Minibinder variants against an Actinomycetes DUF3598 domain-containing protein

Target sequence: MTIAEILQRTSGVWEGTYTVLDAEGELLERFASRQEGLMEGTDWTEKVVYLRDGSEPEVRYYRAVVDGDSVEFVDDEMWGTTLRAGGQAILFTFGWNARPQERIVEMSMADGDYRTRLWQHFENGALSRLTMVEERRLPGAEPERWYTPPAAGETASA

Starting binder, 93 residues: SEAERLADEVLDAAAEALAEVLRERLERASDEEAARLSLSFVILSDDDDAPVVAPAGYARALPDGTIRVLVILLYEDEDGRPRLRVRIVDYPR

Backbone model:
């Protein structure tokens, strides 16, 4: 199964919980999340909402171009790539340009309407945090289409 | 459940093995090297038909010489749902 096929199968609206531990395994925070993913042709789009108590929702938008077994994020704030490990699991590595000392390795595994992800946060090569993500697909919910892929050769937004 | 019991057995075995590997490497390291030594791994099957079990782990020596091991298992429970189980264990050097 290619990366594009796996992303297609995991398109949808997901609700879950992020649990963040420090490198000693102590709880740092826990918050709710909503992630919307949509694969259209070679364009993967995400909307992610983090819902922390006492704060306004934090909303992030990501877009990637998927070419065979590779993913290239086209956001100038982040870099990232994928390595398909096989079966139902994907390995991602990514980071932010504003935080050059930080790298994240993400494992993601989905089966039907259930998904589990793990982030290992490295700062200067040492594990600094773990983020555990447990998610369930919302039946009947449609991801927001906030980006329209360009048609081949004619229009960028048609 | 039986899936949860097997997952705990896998985690216990993985934690012991990782600690032993790190201990062997620390025996060859200077004090300065040992302060920076860590191990990490991720194991994923590339067989679409294989049972889904994805262990990962991280081990390092703490400043007092304790070996801290964190092991994680992503596995399917008896209902086919992906679960995540984490074990943190400290071993003497």
């Amino acid at each position: 199964m290619t990366i594009a096929e796996i992303l297609q199968r995991t398109s949808g609206v997901w609700e879950g919980t992020y649990t963040v531990l420090d490198a000693e395994g102590e709880l740092l925070e826990r918050f709710a999340s909503r992630q919307e993913g949509l694969m259209e042709g070679t364009d993967w789009t995400e909307k992610v909402v983090y819902l922390r108590d006492g704060s306004e929702p934090e909303v992030r938008y990501y877009r990637a171009v998927v070419d065979g077994d590779s993913v290239e994020f086209v956001d100038d704030e982040m870099w990232g790539t994928t390595l398909r490990a096989g079966g139902q699991a994907i390995l991602f590595t990514f980071g932010w340009n504003a935080r050059p000392q930080e790298r994240i390795v993400e494992m993601s595994m989905a089966d039907g309407d259930y998904r589990t992800r793990l982030w290992q946060h490295f700062e200067n090569g040492a594990l600094s945090r773990l983020t555990m993500v447990e998610e369930r697909r919302l039946p009947g919910a449609e991801p927001e289409r906030w980006y329209t892929p360009p048609a081949a050769g004619e229009t960028a937004s048609a | 459940s039986e899936a949860e019991r097997l997952a705990d057995e896998v985690l216990d075995a993985a934690a012991e093995a990782l600690a032993e590997v790190l201990r062997e490497r620390l025996e060859r390291a200077s004090d300065e090297e040992a302060a920076r030594l860590s191990l990490s791994f991720v194991i994923l099957s590339d067989d679409d038909d294989a049972p889904v079990v994805a262990p990962a782990g991280y081990a390092r020596a703490l400043p007092d010489g304790t070996i801290r091991v964190l092991v994680i298992l992503l596995y399917e429970d008896e209902d086919g749902r992906p679960r995540l189980r984490v074990r943190i264990v400290d071993y003497p050097r």

The site on this DUF3598 protein consists mostly of strands, carrying nonpolar residues such as L91, M107, M109, L118, L127 and M132. The target's loops add A23, E24, R84 and Q88, among others. All structures and binding outcomes here come from computation, not from experiment.

Each candidate is made from the running best and compared with it. That is initially the starting binder, which has no reliable placement on the target. Residues belong to the binder unless marked as the target's.

1. L44->A + R60->Q changes strands 1 and 2, where neither old residue has known contacts. Predicted binding deteriorates. The candidate also lacks a reliable pose, and the effect of trimming the leucine cannot be separated from that of removing the charge.

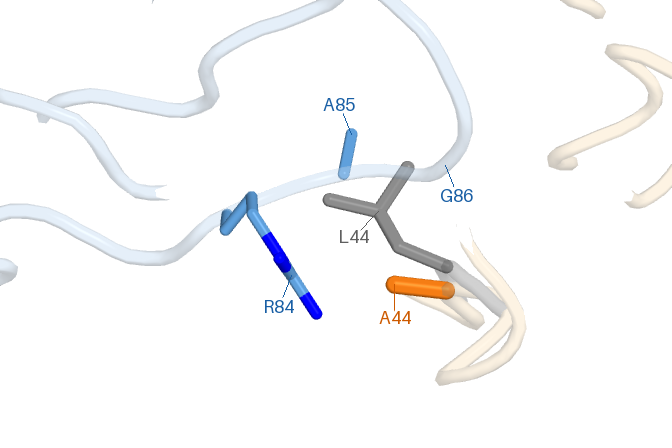
L44->A near target R84, A85 and G86, with the old binder overlaid on the new pose (old side chain gray, new one orange, target residues blue). Here and below, any dashes link polar atoms that lie close in one sampled model; the text goes by what most predictions agree on, which may be fewer bonds.

2. E16->K + P82->K puts lysines in helix 1 and strand 4, at positions with no established partners. In predicted binding, the advantage goes to the running best. The pair makes the binder more positive, but the pose is too uncertain to show whether charge is responsible.

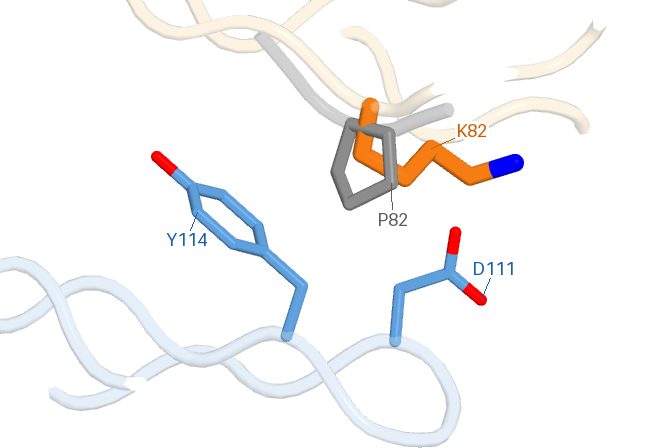
P82->K near target D111 and Y114, with the old binder overlaid on the new pose.

3. P82->I replaces the same strand 4 proline on its own. The variant is dropped, as it is predicted to bind worse. No contacts can be assigned. Both residues are nonpolar, so proline's compact shape or its restraint on the backbone may be what matters.

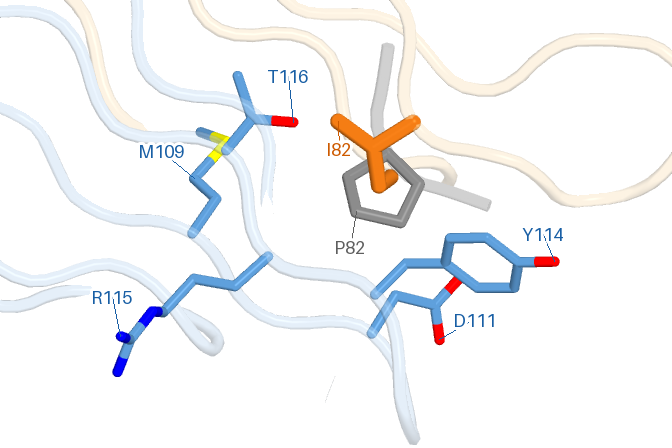
P82->I with target M109, D111, Y114, R115 and T116.

4. V52->L lengthens a loop side chain whose contacts are unknown. The variant is about the same as the running best in predicted binding and is not kept. Its placement stays uncertain, and one extra carbon seems to matter little here.

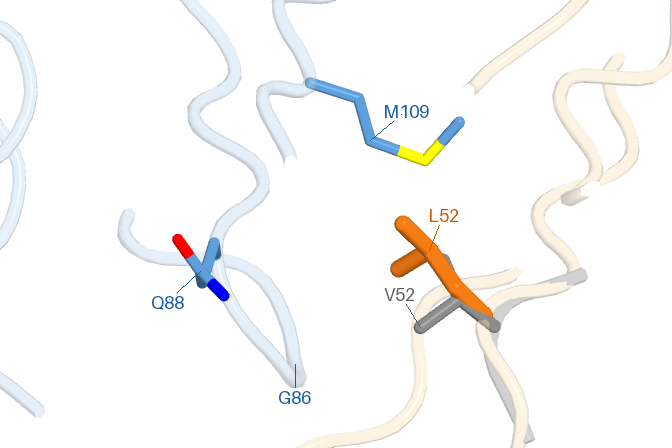
V52->L with target G86, Q88 and M109.

5. A54->G + R60->E + P82->V alters strands 2 and 4, again without known contacts. The modelled complex appears less stable than the running best, and no dependable pose emerges. A more flexible strand, the reversed charge or the loss of P82 could each contribute.

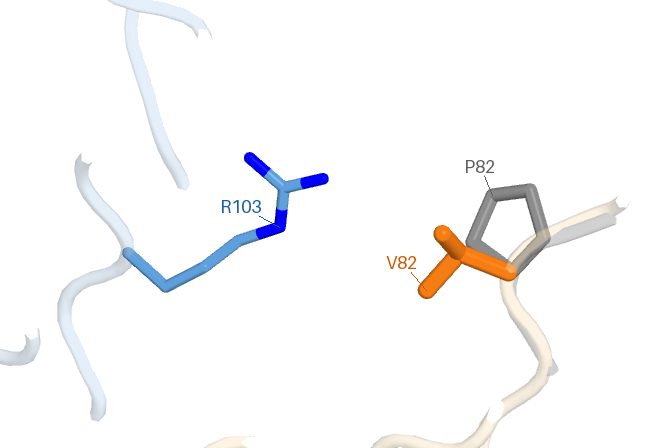
P82->V near target R103, with the old binder overlaid on the new pose.

6. D48->P + R68->E replaces a loop aspartate and a strand 3 arginine, neither with an assigned partner. Computed binding deteriorates. Proline restricts the loop and glutamate reverses a charge, but without a trustworthy pose the cause stays open.

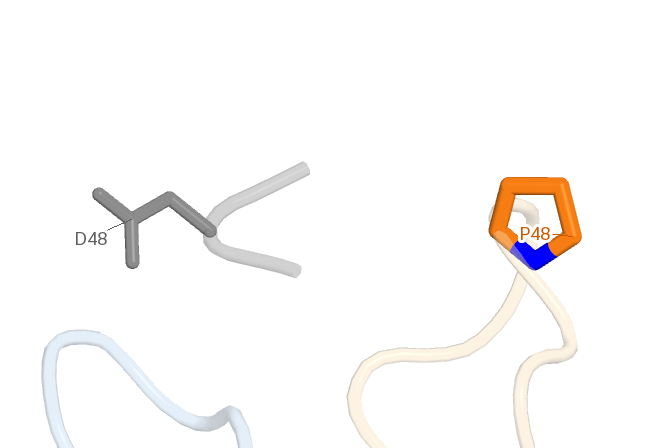
D48->P, with the old binder overlaid on the new pose and no target residue near enough to draw.

7. S45->P replaces a loop serine with no established contacts. Against the running best, predicted binding is a tie, so serine stays. The pose remains unresolved, and stiffening the loop at this point has no evident effect.

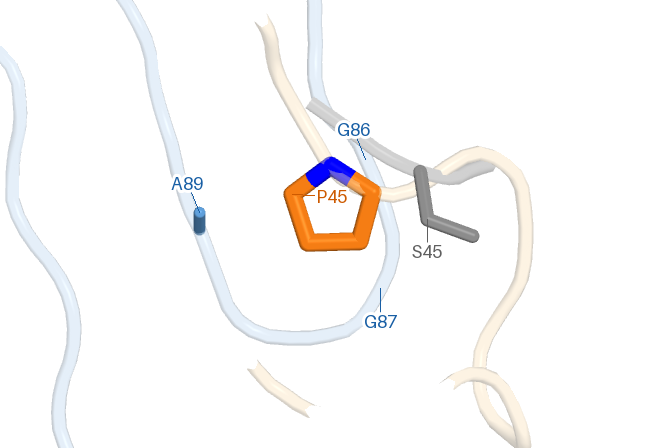
S45->P with target G86, G87 and A89.

8. L44->F + P82->F puts aromatic rings in strands 1 and 4, where the old contacts are undetermined. This variant is predicted to bind worse and is dropped. The added nonpolar bulk does not settle the pose. The result agrees with the other replacements of P82, though F44 may share the blame.

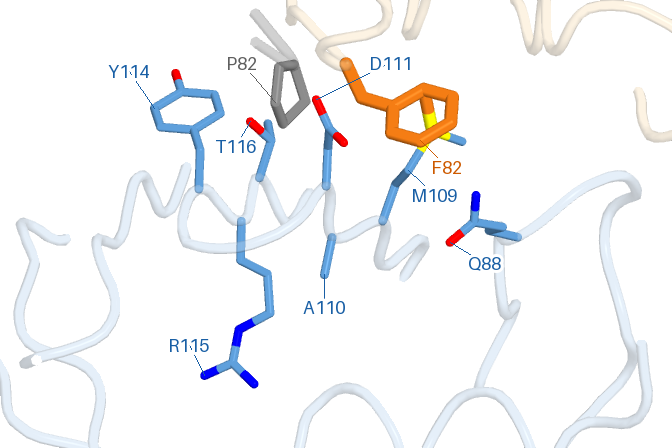
P82->F with target residues including M109, Y114, R115 and T116.

9. G57->S adds a side chain at a strand 2 position with no known partner. The variant is a weaker predicted binder than the running best. Its placement is uncertain too, so it is only a guess that this position needs glycine's small size or backbone freedom.

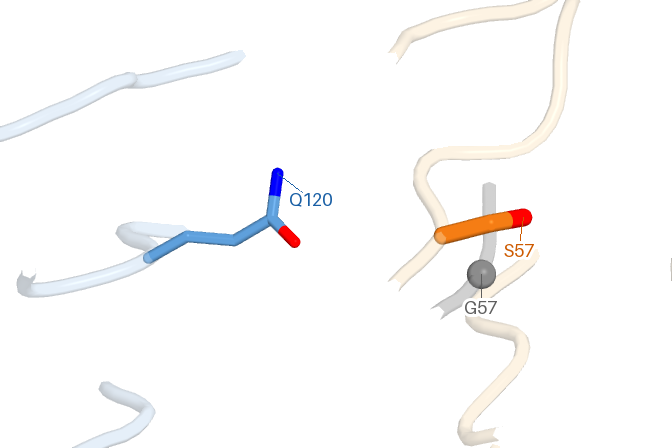
G57->S beside target Q120.

10. V42->S + D46->P + Y75->V changes strand 1, the following loop and strand 3, all without assigned contacts. The modelled complex appears less stable than the running best and has no reliable pose. Serine favors strands less than valine does, and losing tyrosine might loosen the fold, but no single cause is isolated.

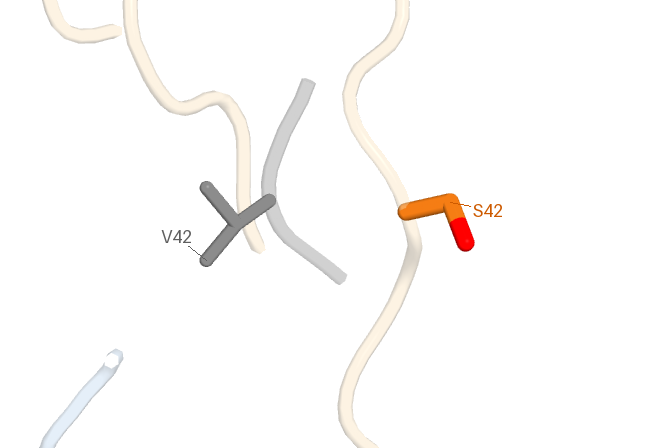
V42->S, with the old binder overlaid on the new pose and no target residue within drawing range.

11. E20->A + V42->P + I72->S affects helix 1 and strands 1 and 3, where the old contacts are unknown. Predicted binding deteriorates, and the placement stays unclear. Proline lacks the backbone NH used in strand pairing, which makes P42 a plausible but unproven cause.

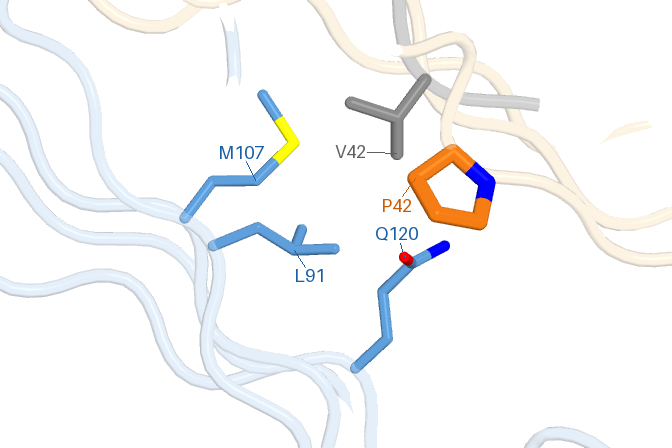
V42->P with target L91, M107 and Q120.

12. P55->V replaces a strand 2 proline that has no established contacts. In predicted binding, the advantage goes to the variant, which becomes the running best. V55 makes no consistent contact with the target, so the benefit is probably indirect: a beta-branched residue with a free backbone NH may make the strand more regular and position its neighbors. The binder now has a pose from which contacts can be read.

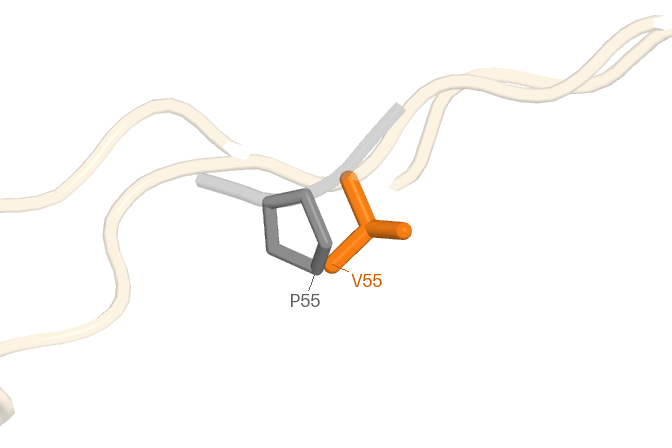
P55->V, with no target residue near enough to draw.

13. A56->L + I72->S + L84->Y spans strands 2, 3 and 4. Beforehand, A56 rests on target M107, I72 on target L118, and L84 on target T116 and L118. The variant is a keeper, predicted to bind far better, and all three mutations carry forward.

Y84 retains the leucine's partners and also reaches target M132 and E134. L56 lies against target Q120, while S72 only grazes target L118. Elsewhere, the G57 backbone gains a hydrogen bond to target Q120 and L70 meets target L127, but R81 loses its hydrogen bond to target Y114. The larger side chains at 56 and 84 plausibly cover the target's strands more fully, though neither is tested alone. I72->S also appears in unsuccessful candidate 11 and may simply be tolerated here.

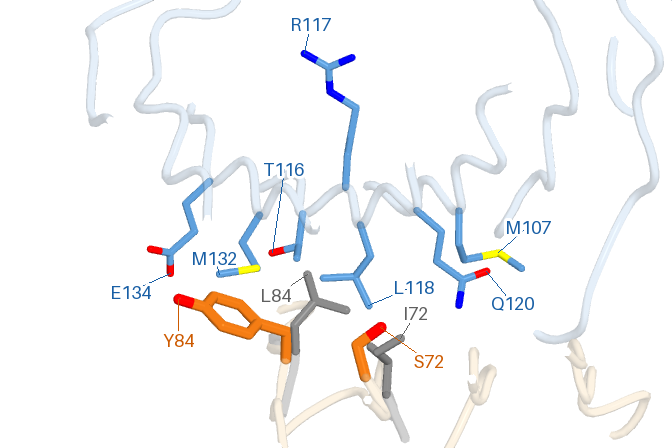
L84->Y and I72->S with target residues including T116, L118, M132 and E134.

14. L70->H + E76->K changes strand 3. L70 touches target A23, L127 and L130, while E76 lies against target M109, close to the like charge of target D111. The variant is a stronger predicted binder than the running best and replaces it.

H70 hydrogen-bonds to the backbone of target A23 and still touches target L127. K76 keeps the contact with target M109, and L44 gains one with target L91. S40 loses touch with target F122, and hydrogen bonds disappear between the G57 backbone and target Q120 and between Y58 and the target L127 backbone. Relief of the charge repulsion, the histidine's hydrogen bond or both probably outweigh these losses.

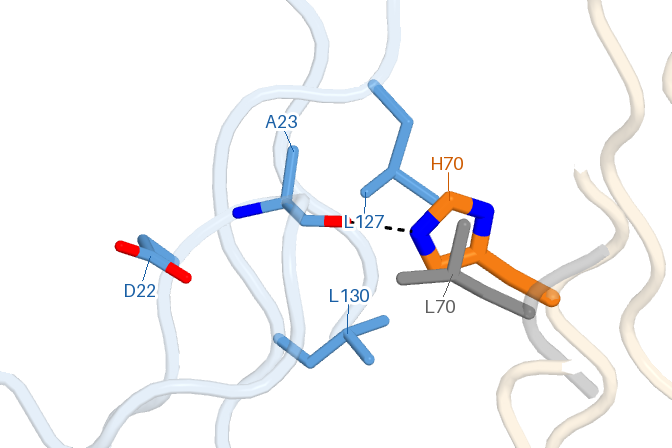
L70->H with target D22, A23, L127 and L130.

15. Y58->V + R68->N + L73->N alters strands 2 and 3. Y58 sits against target F122, A126 and L127, whereas R68 only brushes target A23 and E24, and L73 is in marginal contact with target L118. The modelled complex appears far less stable than the running best, and the candidate is discarded.

V58 reaches only target L127, N68 has no lasting contact, and N73 skims target M107 and L118. Strand 1 and the following loop also change partners. L44 trades target M107 for target R84, D47 and V53 engage target Q88, and S45 and D48 lose hydrogen bonds to the target backbone at G86 and G87. Losing the aromatic ring from a nonpolar patch is a likely cause, although two asparagines could also weaken strand 3.

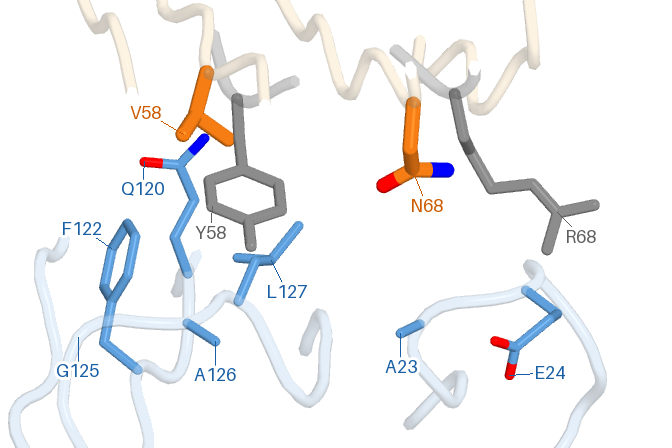
Y58->V and R68->N with target residues including A23, E24, F122, A126 and L127.

16. V42->A + L44->Q + L56->M changes strands 1 and 2. V42 touches target L91, L44 contacts target L83, A85, L91 and M107, and L56 rests on target Q120. Predicted binding improves, and the candidate becomes the running best.

The A42 backbone hydrogen-bonds to target R84. Q44 lies along target G87, A89 and L91 and hydrogen-bonds to the target backbone at Q88 and A89. M56 spreads over target V105, M107, L118, W119 and Q120. D48 now engages target Q88 and H70 reaches target L130, while the S45 and D48 bonds to target G86 and G87 are lost. Glutamine's amide probably suits the target loop's available backbone groups, and flexible methionine may follow the strand surface better than branched leucine. Their separate effects are unknown.

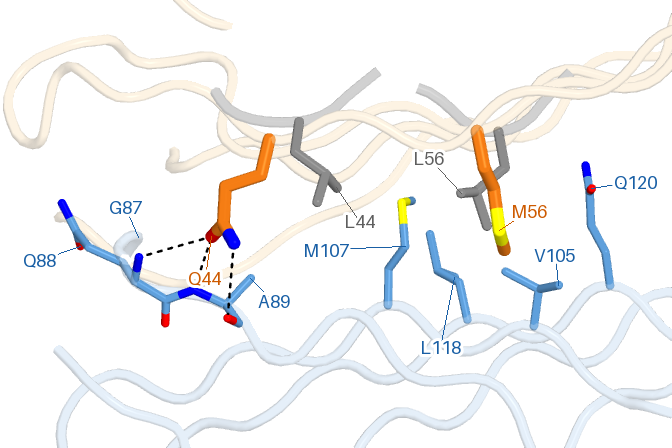
L44->Q and L56->M with target G87, Q88, A89, V105, M107, L118 and Q120.

Candidate 16 is the best overall, with a confidently modelled interface and far better predicted binding than the start. Relative to the starting binder, it carries V42->A + L44->Q + P55->V + A56->M + L70->H + I72->S + E76->K + L84->Y.

Final sequence: SEAERLADEVLDAAAEALAEVLRERLERASDEEAARLSLSFAIQSDDDDAPVVAVMGYARALPDGTIRVHVSLLYKDEDGRPRYRVRIVDYPR

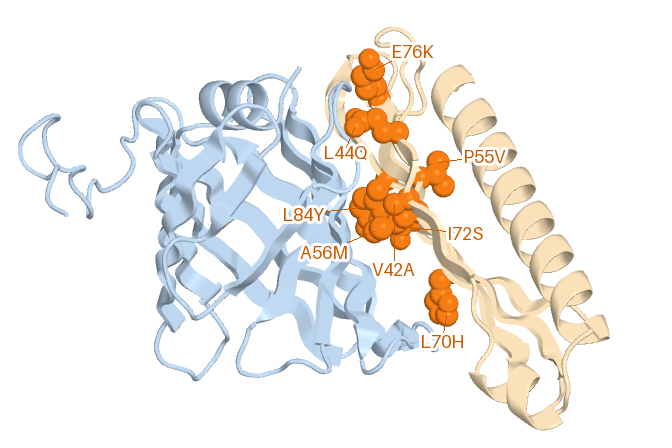
The whole final complex, with the target pale blue, the binder pale orange and side chains that differ from the start as orange spheres.

The predictions favor a binder sheet that covers the target's strands with nonpolar and aromatic side chains. At its center are a long, flexible M56 and an aliphatic L74, both over target M107 and L118. Aromatic Y58 covers target F122, A126 and L127, and Y84 spans target T116, L118, M132 and E134. P82 fits against target M109 and Y114 to T116, with a backbone hydrogen bond to the last. V53, A54, V86 and I88 extend this nonpolar face.

Around it, the models favor polar groups with partners: Q44 and H70 bond to target loop backbone, R68 forms a salt bridge with target E24, and R81 bonds to target Y114. Lysine appears preferable to an acid at 76, near target D111. The predictions argue against proline at 55, serine at 57 and replacing P82. Proline at 42 and a small side chain at 58 also look unfavorable, though these, like most of the retained mutations, are seen only in combination with others.